# Substitutions in a minibinder against the inhibitor I9 domain of subtilisin-like protease 9

The target is the inhibitor I9 domain of subtilisin-like protease 9 from Arthroderma benhamiae.

Target sequence: SYIVVMKSTISEAEFQTHQAWASKIHRRNLGERDGTLGGLDGLKTTFEFEGLKGYSGAFDKRTIELISRNPAVDYVEVDRVVKL

Starting binder sequence: QGPIEMQISAYRKGKPINITLRIKPENYELAIKNADEIKKLIYALIAAYALPDYEYYKKKIIKRAKELGVEVEVN

A model of the two together, with the target as the first chain:
């Protein structure tokens, strides 16, 4: 699982466009490898707070590498949120 | 019934972040009602950890979480 943090300069419209694009890439990769990506949900949670925008999701490495290269993305990190 | 305490562990820029959530019994209903917003605030806090403006975001996020019934501590 990964956390994707957007550049501070993107607009809400650009953020929504990016989310759609990331979900499209995930679905494309899922279609290419049925069963392999069936356990990966893609984009799961968006967050936005006073200009800070991002999301978490379950993506394979190919998809997250494509996401990390998107010019609207500031950085990507491994998400290891542990629930009690 | 006593207060609920939850621990959340995550990584940001290779460093572990430990976040403690505490919910007093009088705030259970409020916190449950706002669970989705609280979750989003925690992700925002994790995302802000390595940013130059972290202290600004931390303060504002903790204040908002408390308004939603959750006391947040970053360790």
């Amino acid at each position: 699982s990964y956390i994707v943090v957007m550049k501070s300069t993107i607009s809400e419209a650009e953020f929504q466009t990016h989310q759609a694009w990331a979900s499209k890439i995930h679905r494309r990769n899922l279609g290419e490898r049925d069963g392999t990506l069936g356990g990966l949900d893609g984009l799961k949670t968006t967050f936005e707070f006073e200009g800070l925008k991002g999301y978490s999701g379950a993506f394979d490495k190919r998809t997250i590498e494509l996401i990390s290269r998107n010019p609207a993305v500031d950085y990507v990190e491994v998400d290891r949120v542990v629930k009690l | 019934q006593g207060p609920i305490e939850m621990q959340i562990s995550a990584y940001r820029k290779g460093k572990p972040i430990n976040i403690t959530l505490r919910i007093k019994p009088e705030n259970y209903e409020l916190a449950i009602k706002n669970a989705d917003e609280i979750k989003k605030l925690i992700y925002a806090l994790i995302a802000a950890y390595a940013l130059p403006d972290y202290e600004y975001y931390k303060k504002k996020i903790i204040k908002r979480a408390k308004e939603l019934g959750v006391e947040v501590e970053v360790n």

All structures and binding changes described here are computational predictions, not experimental observations.

## The binder's first strand and second helix

Round 1 introduces S9Y into the binder's first strand, and in the prediction it looks like a wash. Binder S9 only grazes target R80, whereas Y9 makes a backbone hydrogen bond with R80 and rests against target V82. The added contact brings no evident benefit, and the starting design remains the baseline.

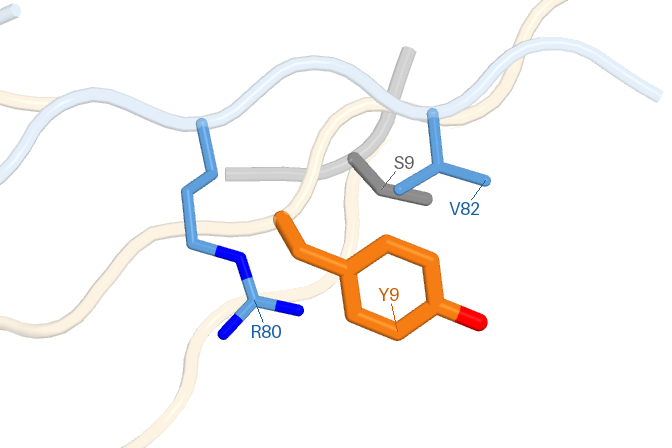
S9Y beside target R80 and V82, with the old side chain in gray, the new one in orange and target residues in blue. Each close-up shows one of several predicted models, with close polar atoms joined by dashes; a bond that most other predictions lack is treated as absent in the text.

Round 2 tests Q7E, with no predicted change from the baseline. Glutamine and glutamate are similar in size and both lie against target L84, so the new charge appears to matter little here. The substitution is not kept.

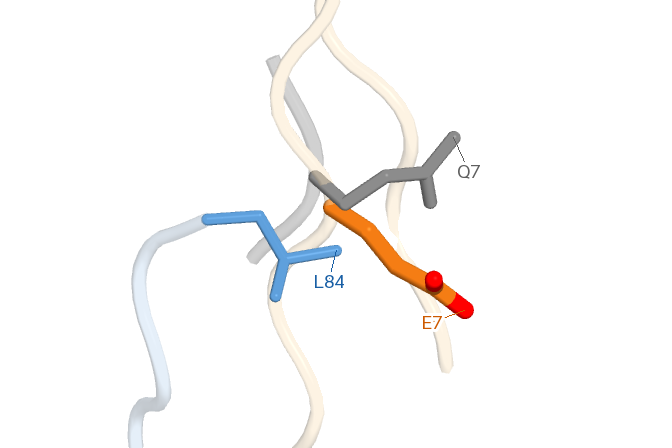
Q7E beside target L84.

In round 3, the expected effect of I61V is that binding gets neither stronger nor weaker. On the binder's second helix, valine still reaches target F49 despite being one carbon smaller, which suggests that either branched hydrophobic residue can cover this ring. The baseline keeps I61.

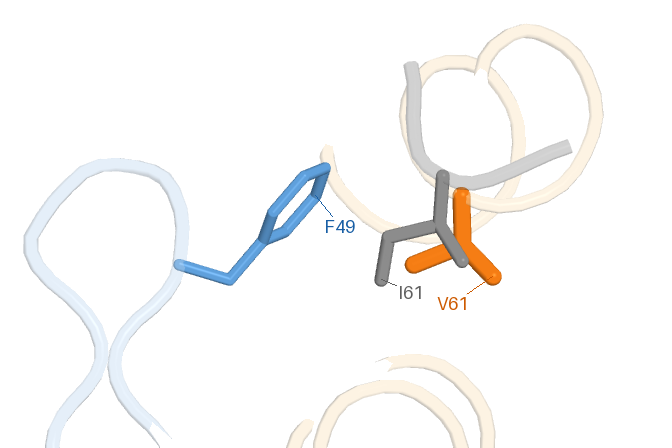
I61V beside target F49.

Once Q7E and S9Y are combined in round 4, the modelled interaction persists at about the same strength. Binder position 7 largely withdraws from target L84, while position 9 exchanges its slight contact with target R80 for packing and a backbone hydrogen bond with V82. Neither substitution is retained.

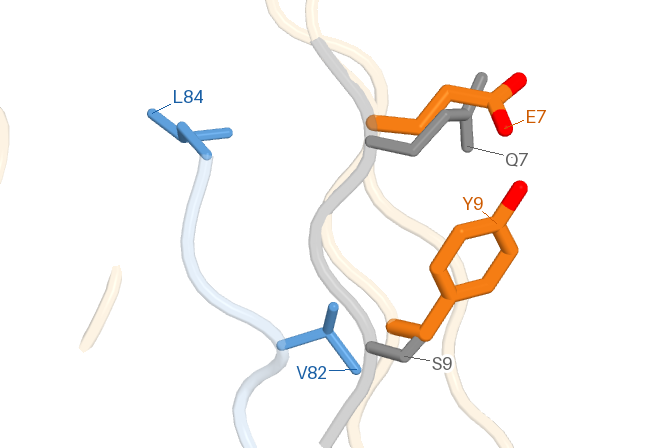
Q7E and S9Y beside target V82 and L84.

If A10S is introduced, as in round 5, binding is predicted to improve. The alanine brushes target R80, and the more polar serine only brushes V81. These marginal contacts do not explain the gain. A10S enters the baseline.

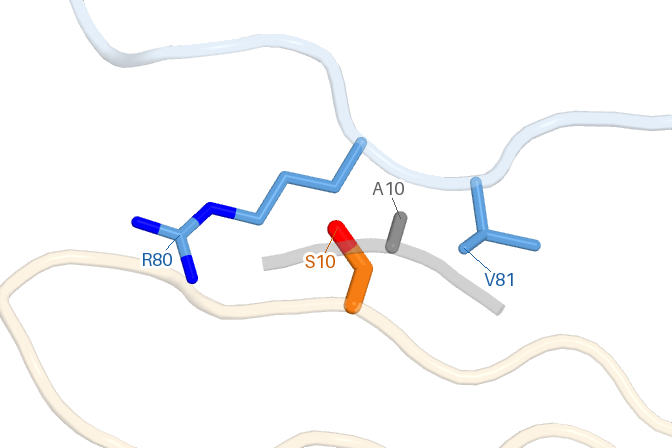
A10S beside target R80 and V81.

## The strand pairing and the helical face

Round 6 combines Q7E, Y11L and K39D, and the modelled mutant looks like an improvement. The pose shifts. Binder position 7, which has no stable contact in the baseline, now forms a backbone hydrogen bond with target V81 and a salt bridge with K83. Binder L11 hydrogen-bonds through its backbone to target E77, which the tyrosine only skims. On the first helix, position 39 trades packing against target L84 for a salt bridge with R80.

Acidic side chains plausibly suit this basic stretch of the target, but no single substitution can be credited, and Q7E alone was neutral earlier. All three are carried forward.

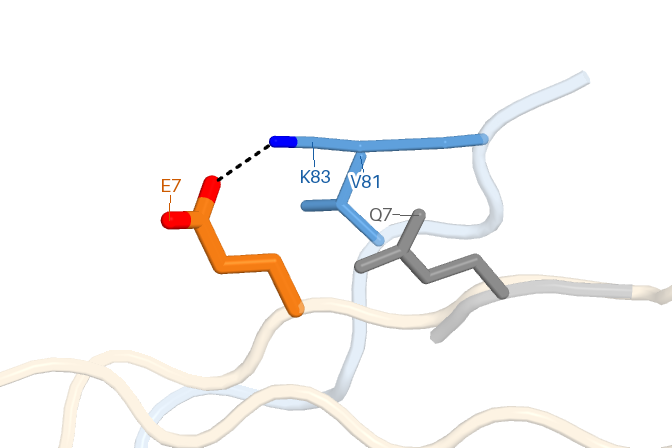
Q7E beside target V81 and K83, with the old binder laid onto the new pose.

Round 7 pairs L11E with Y56E, and the prediction is a probable regression from the baseline. Binder E11 keeps the backbone bond to target E77 and adds a salt bridge with R80. On the second helix, however, E56 loses the tyrosine's hydrogen bond and packing with target E50. That loss, perhaps with repulsion between the carboxylates, may outweigh the new bridge. Both substitutions are dropped.

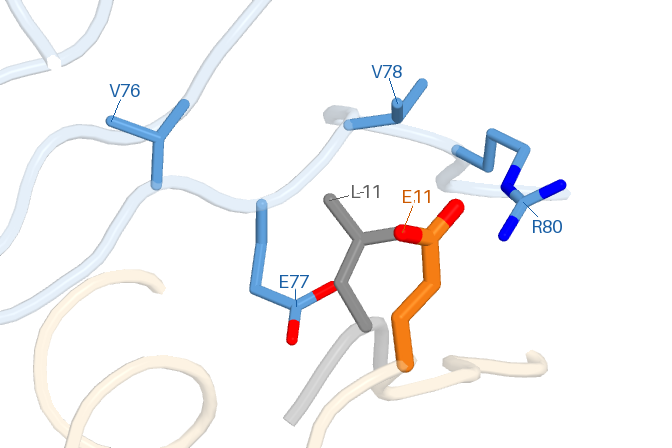
L11E beside target V76, E77, V78 and R80.

In round 8, the expected effect of A48W with Y56N is that binding gets much weaker. In the baseline, binder A48 sits at the edge of contact with target L52 and Y75, and binder Y56 engages target E50. The mutant cannot be placed reliably, so its contacts are unknown. Tryptophan may be too bulky for this part of the first helix, and asparagine too short to replace tyrosine. The baseline stands.

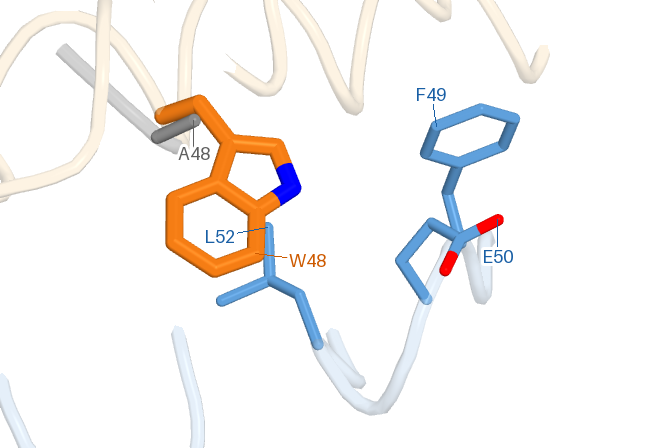
A48W with target F49, E50 and L52.

Once E7Y and L11K are introduced in round 9, the predicted binding stays essentially unaltered. Binder Y7 gives up the salt bridge with target K83, moves its backbone bond from V81 to K83, and leans on L84. Binder K11 lies against target E77 in place of leucine's backbone bond. The strand seems able to accommodate different side chains by adjusting its pairing. Neither substitution is adopted.

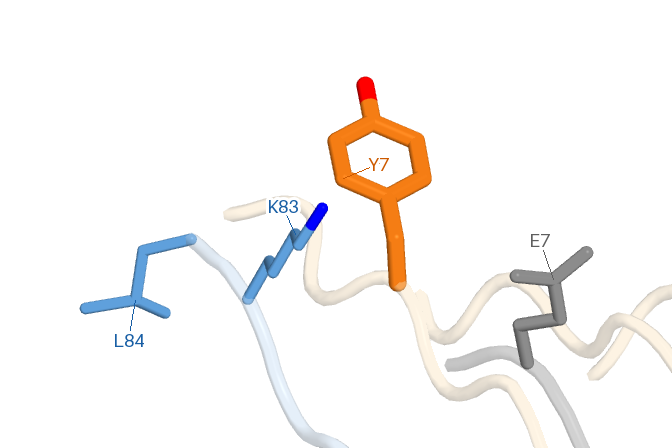
E7Y beside target K83 and L84, with the old binder laid onto the new pose.

## The surfaces around target Y75 and E50

If R12S and Y57K are introduced together, as in round 10, binding is predicted to improve greatly. Binder R12 has a salt bridge with target D74 and packs against Y75, whereas S12 only lightly contacts Y75 and E77. On the second helix, K57 loses the tyrosine's contact with target F49 but preserves packing with E50 and L52 and the hydrogen bond to the E50 backbone.

The binder's strand also adjusts: E7 now pairs with target K83, and I8 meets target V82. A smaller residue at position 12 may let the strand settle, while lysine may suit the acidic surroundings of target E50, but the round does not separate these effects. Both substitutions join the baseline.

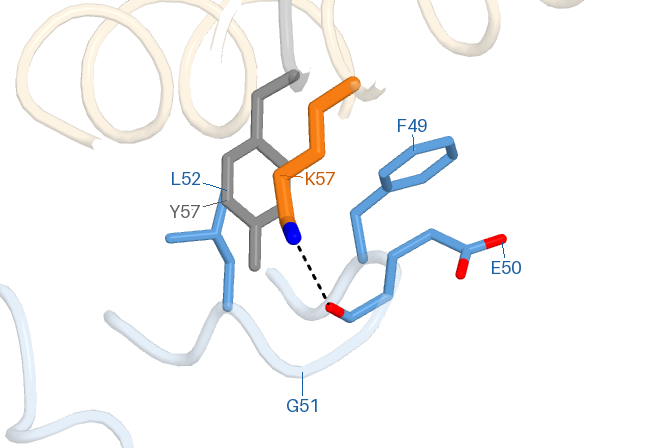
Y57K beside target F49, E50, G51 and L52.

Round 11 combines L11E with the reversions S12R and K57Y, and the modelled mutant looks like a large step backward. Binder R12 replaces serine's faint contacts with a hydrogen bond to target Y75 and a salt bridge with E77, and binder Y57 recovers target F49. However, position 11 loses most of its contact with target E77, and binder K13 loses its hold on target D74, Y75 and E77. Arginine may compete with its neighbor for this patch, and glutamate may be unwelcome near it. None of the three is kept.

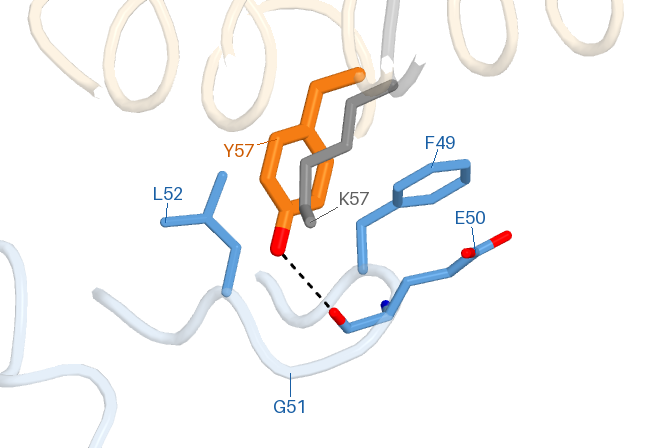
K57Y beside target F49, E50, G51 and L52.

Round 12 tests K57M alone, with no appreciable predicted change from the baseline. Methionine loses the hydrogen bond to the target E50 backbone but packs against F49 as well as E50 and L52. A positive charge therefore seems dispensable at binder position 57, possibly because hydrophobic contact compensates. K57 stays.

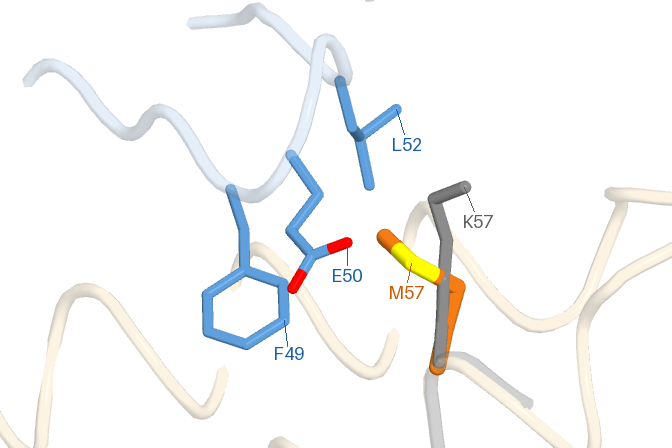
K57M beside target F49, E50 and L52.

## The target's C-terminal segment and central sheet

In round 13, the expected effect of E5F with M6D is that binding gets far weaker. Both before and after, binder position 5 scarcely reaches target L84 and position 6 rests against it. Further along the strand, binder E7 loses its backbone bond with target K83, and binder I8 moves from target R80 and V82 to V81. Aspartate is a poorer partner for leucine than methionine is and may unsettle the pairing, although E5F could also contribute. The pair is discarded.

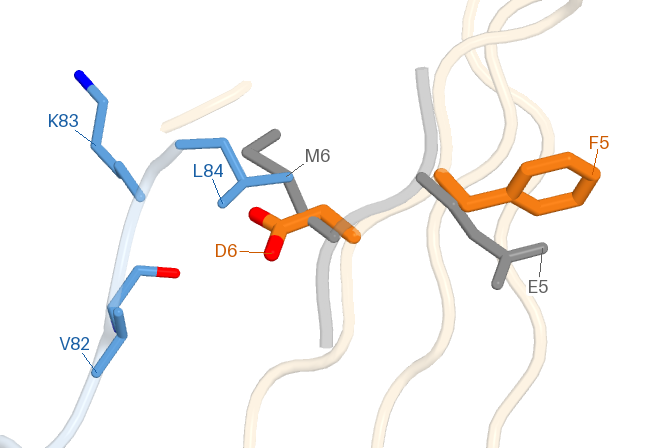
E5F and M6D beside target V82, K83 and L84.

Once I8A, Y43Q and A65M are introduced in round 14, the computed interaction weakens sharply, and no dependable binding geometry emerges. In the baseline, binder Y43 lies across target I3, T45 and F47 and hydrogen-bonds to S56, D79 and R80. Binder I8 covers target R80 and V82, while binder A65 has no lasting contact. Removing both an aromatic ring and a branched side chain plausibly strips away central packing, though the individual effects are unresolved. The baseline is unchanged.

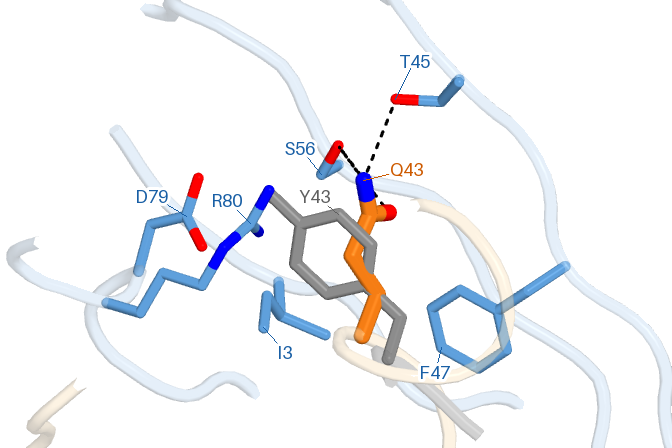
Y43Q with target I3, T45, F47, S56, D79 and R80.

If K13I is introduced into the loop after the binder's first strand, as in round 15, binding is predicted to weaken greatly. Isoleucine preserves the packing against target Y75 and the backbone bond to E77, but cannot form the salt bridge with D74. Binder G14 also loses its backbone bond to target E77. This single substitution suggests that lysine's charge helps anchor the loop on the acidic patch. K13 is retained.

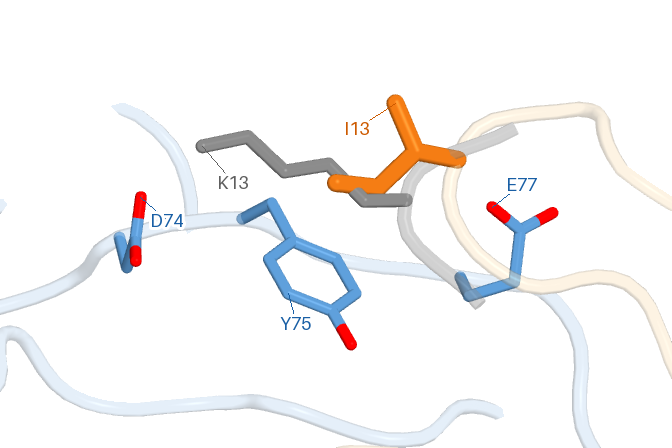
K13I beside target D74, Y75 and E77.

## The interface as a whole

The best design is the baseline from round 10, which carries Q7E, A10S, Y11L, R12S, K39D and Y57K. It is predicted to bind far better than the starting design, and its interface is modelled with confidence.

Final binder sequence: QGPIEMEISSLSKGKPINITLRIKPENYELAIKNADEIDKLIYALIAAYALPDYEYKKKKIIKRAKELGVEVEVN

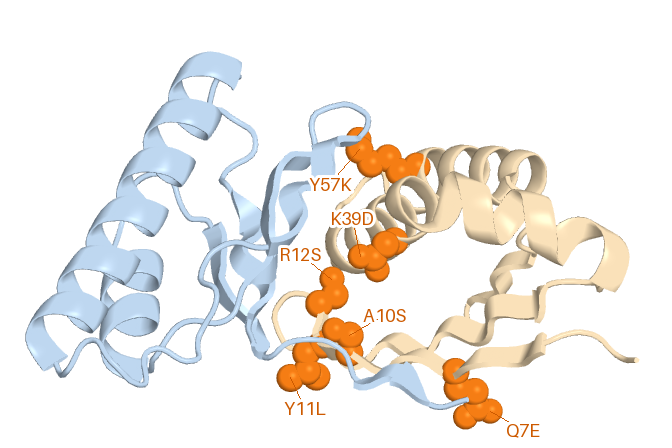
The final complex, with the target in pale blue, the binder in pale orange and the side chains that differ from the start as orange spheres.

The predictions favor a binder strand that pairs through the backbones of positions 7 and 9 with target K83 and V81, while hydrophobic M6 and I8 cover target L84 and V82. On the binder's first helix, Y43 supplies a ring and a hydroxyl for the partly polar sheet surface, small A47 fits against target V5, F47 and L52, and acidic D39 meets target R80. Binder L41 and I61 cover target F49, with valine tolerated at 61. Most of these preferences rest on modelled contacts or combined substitutions.

The clearest single-position evidence favors lysine at binder position 13, opposite target D74, and serine over alanine at 10. Serine at 12 is favored in company with lysine or methionine at 57, while position 7 tolerates varied side chains.

The predictions argue against replacing binder K13 with a hydrophobic residue. With less certainty about individual causes, they also disfavor acidic residues at 6, 11 and 56, bulk at 48, arginine at 12, and loss of the large side chains at 8, 43 and 56. An added contact or salt bridge does not by itself ensure better predicted binding to this target.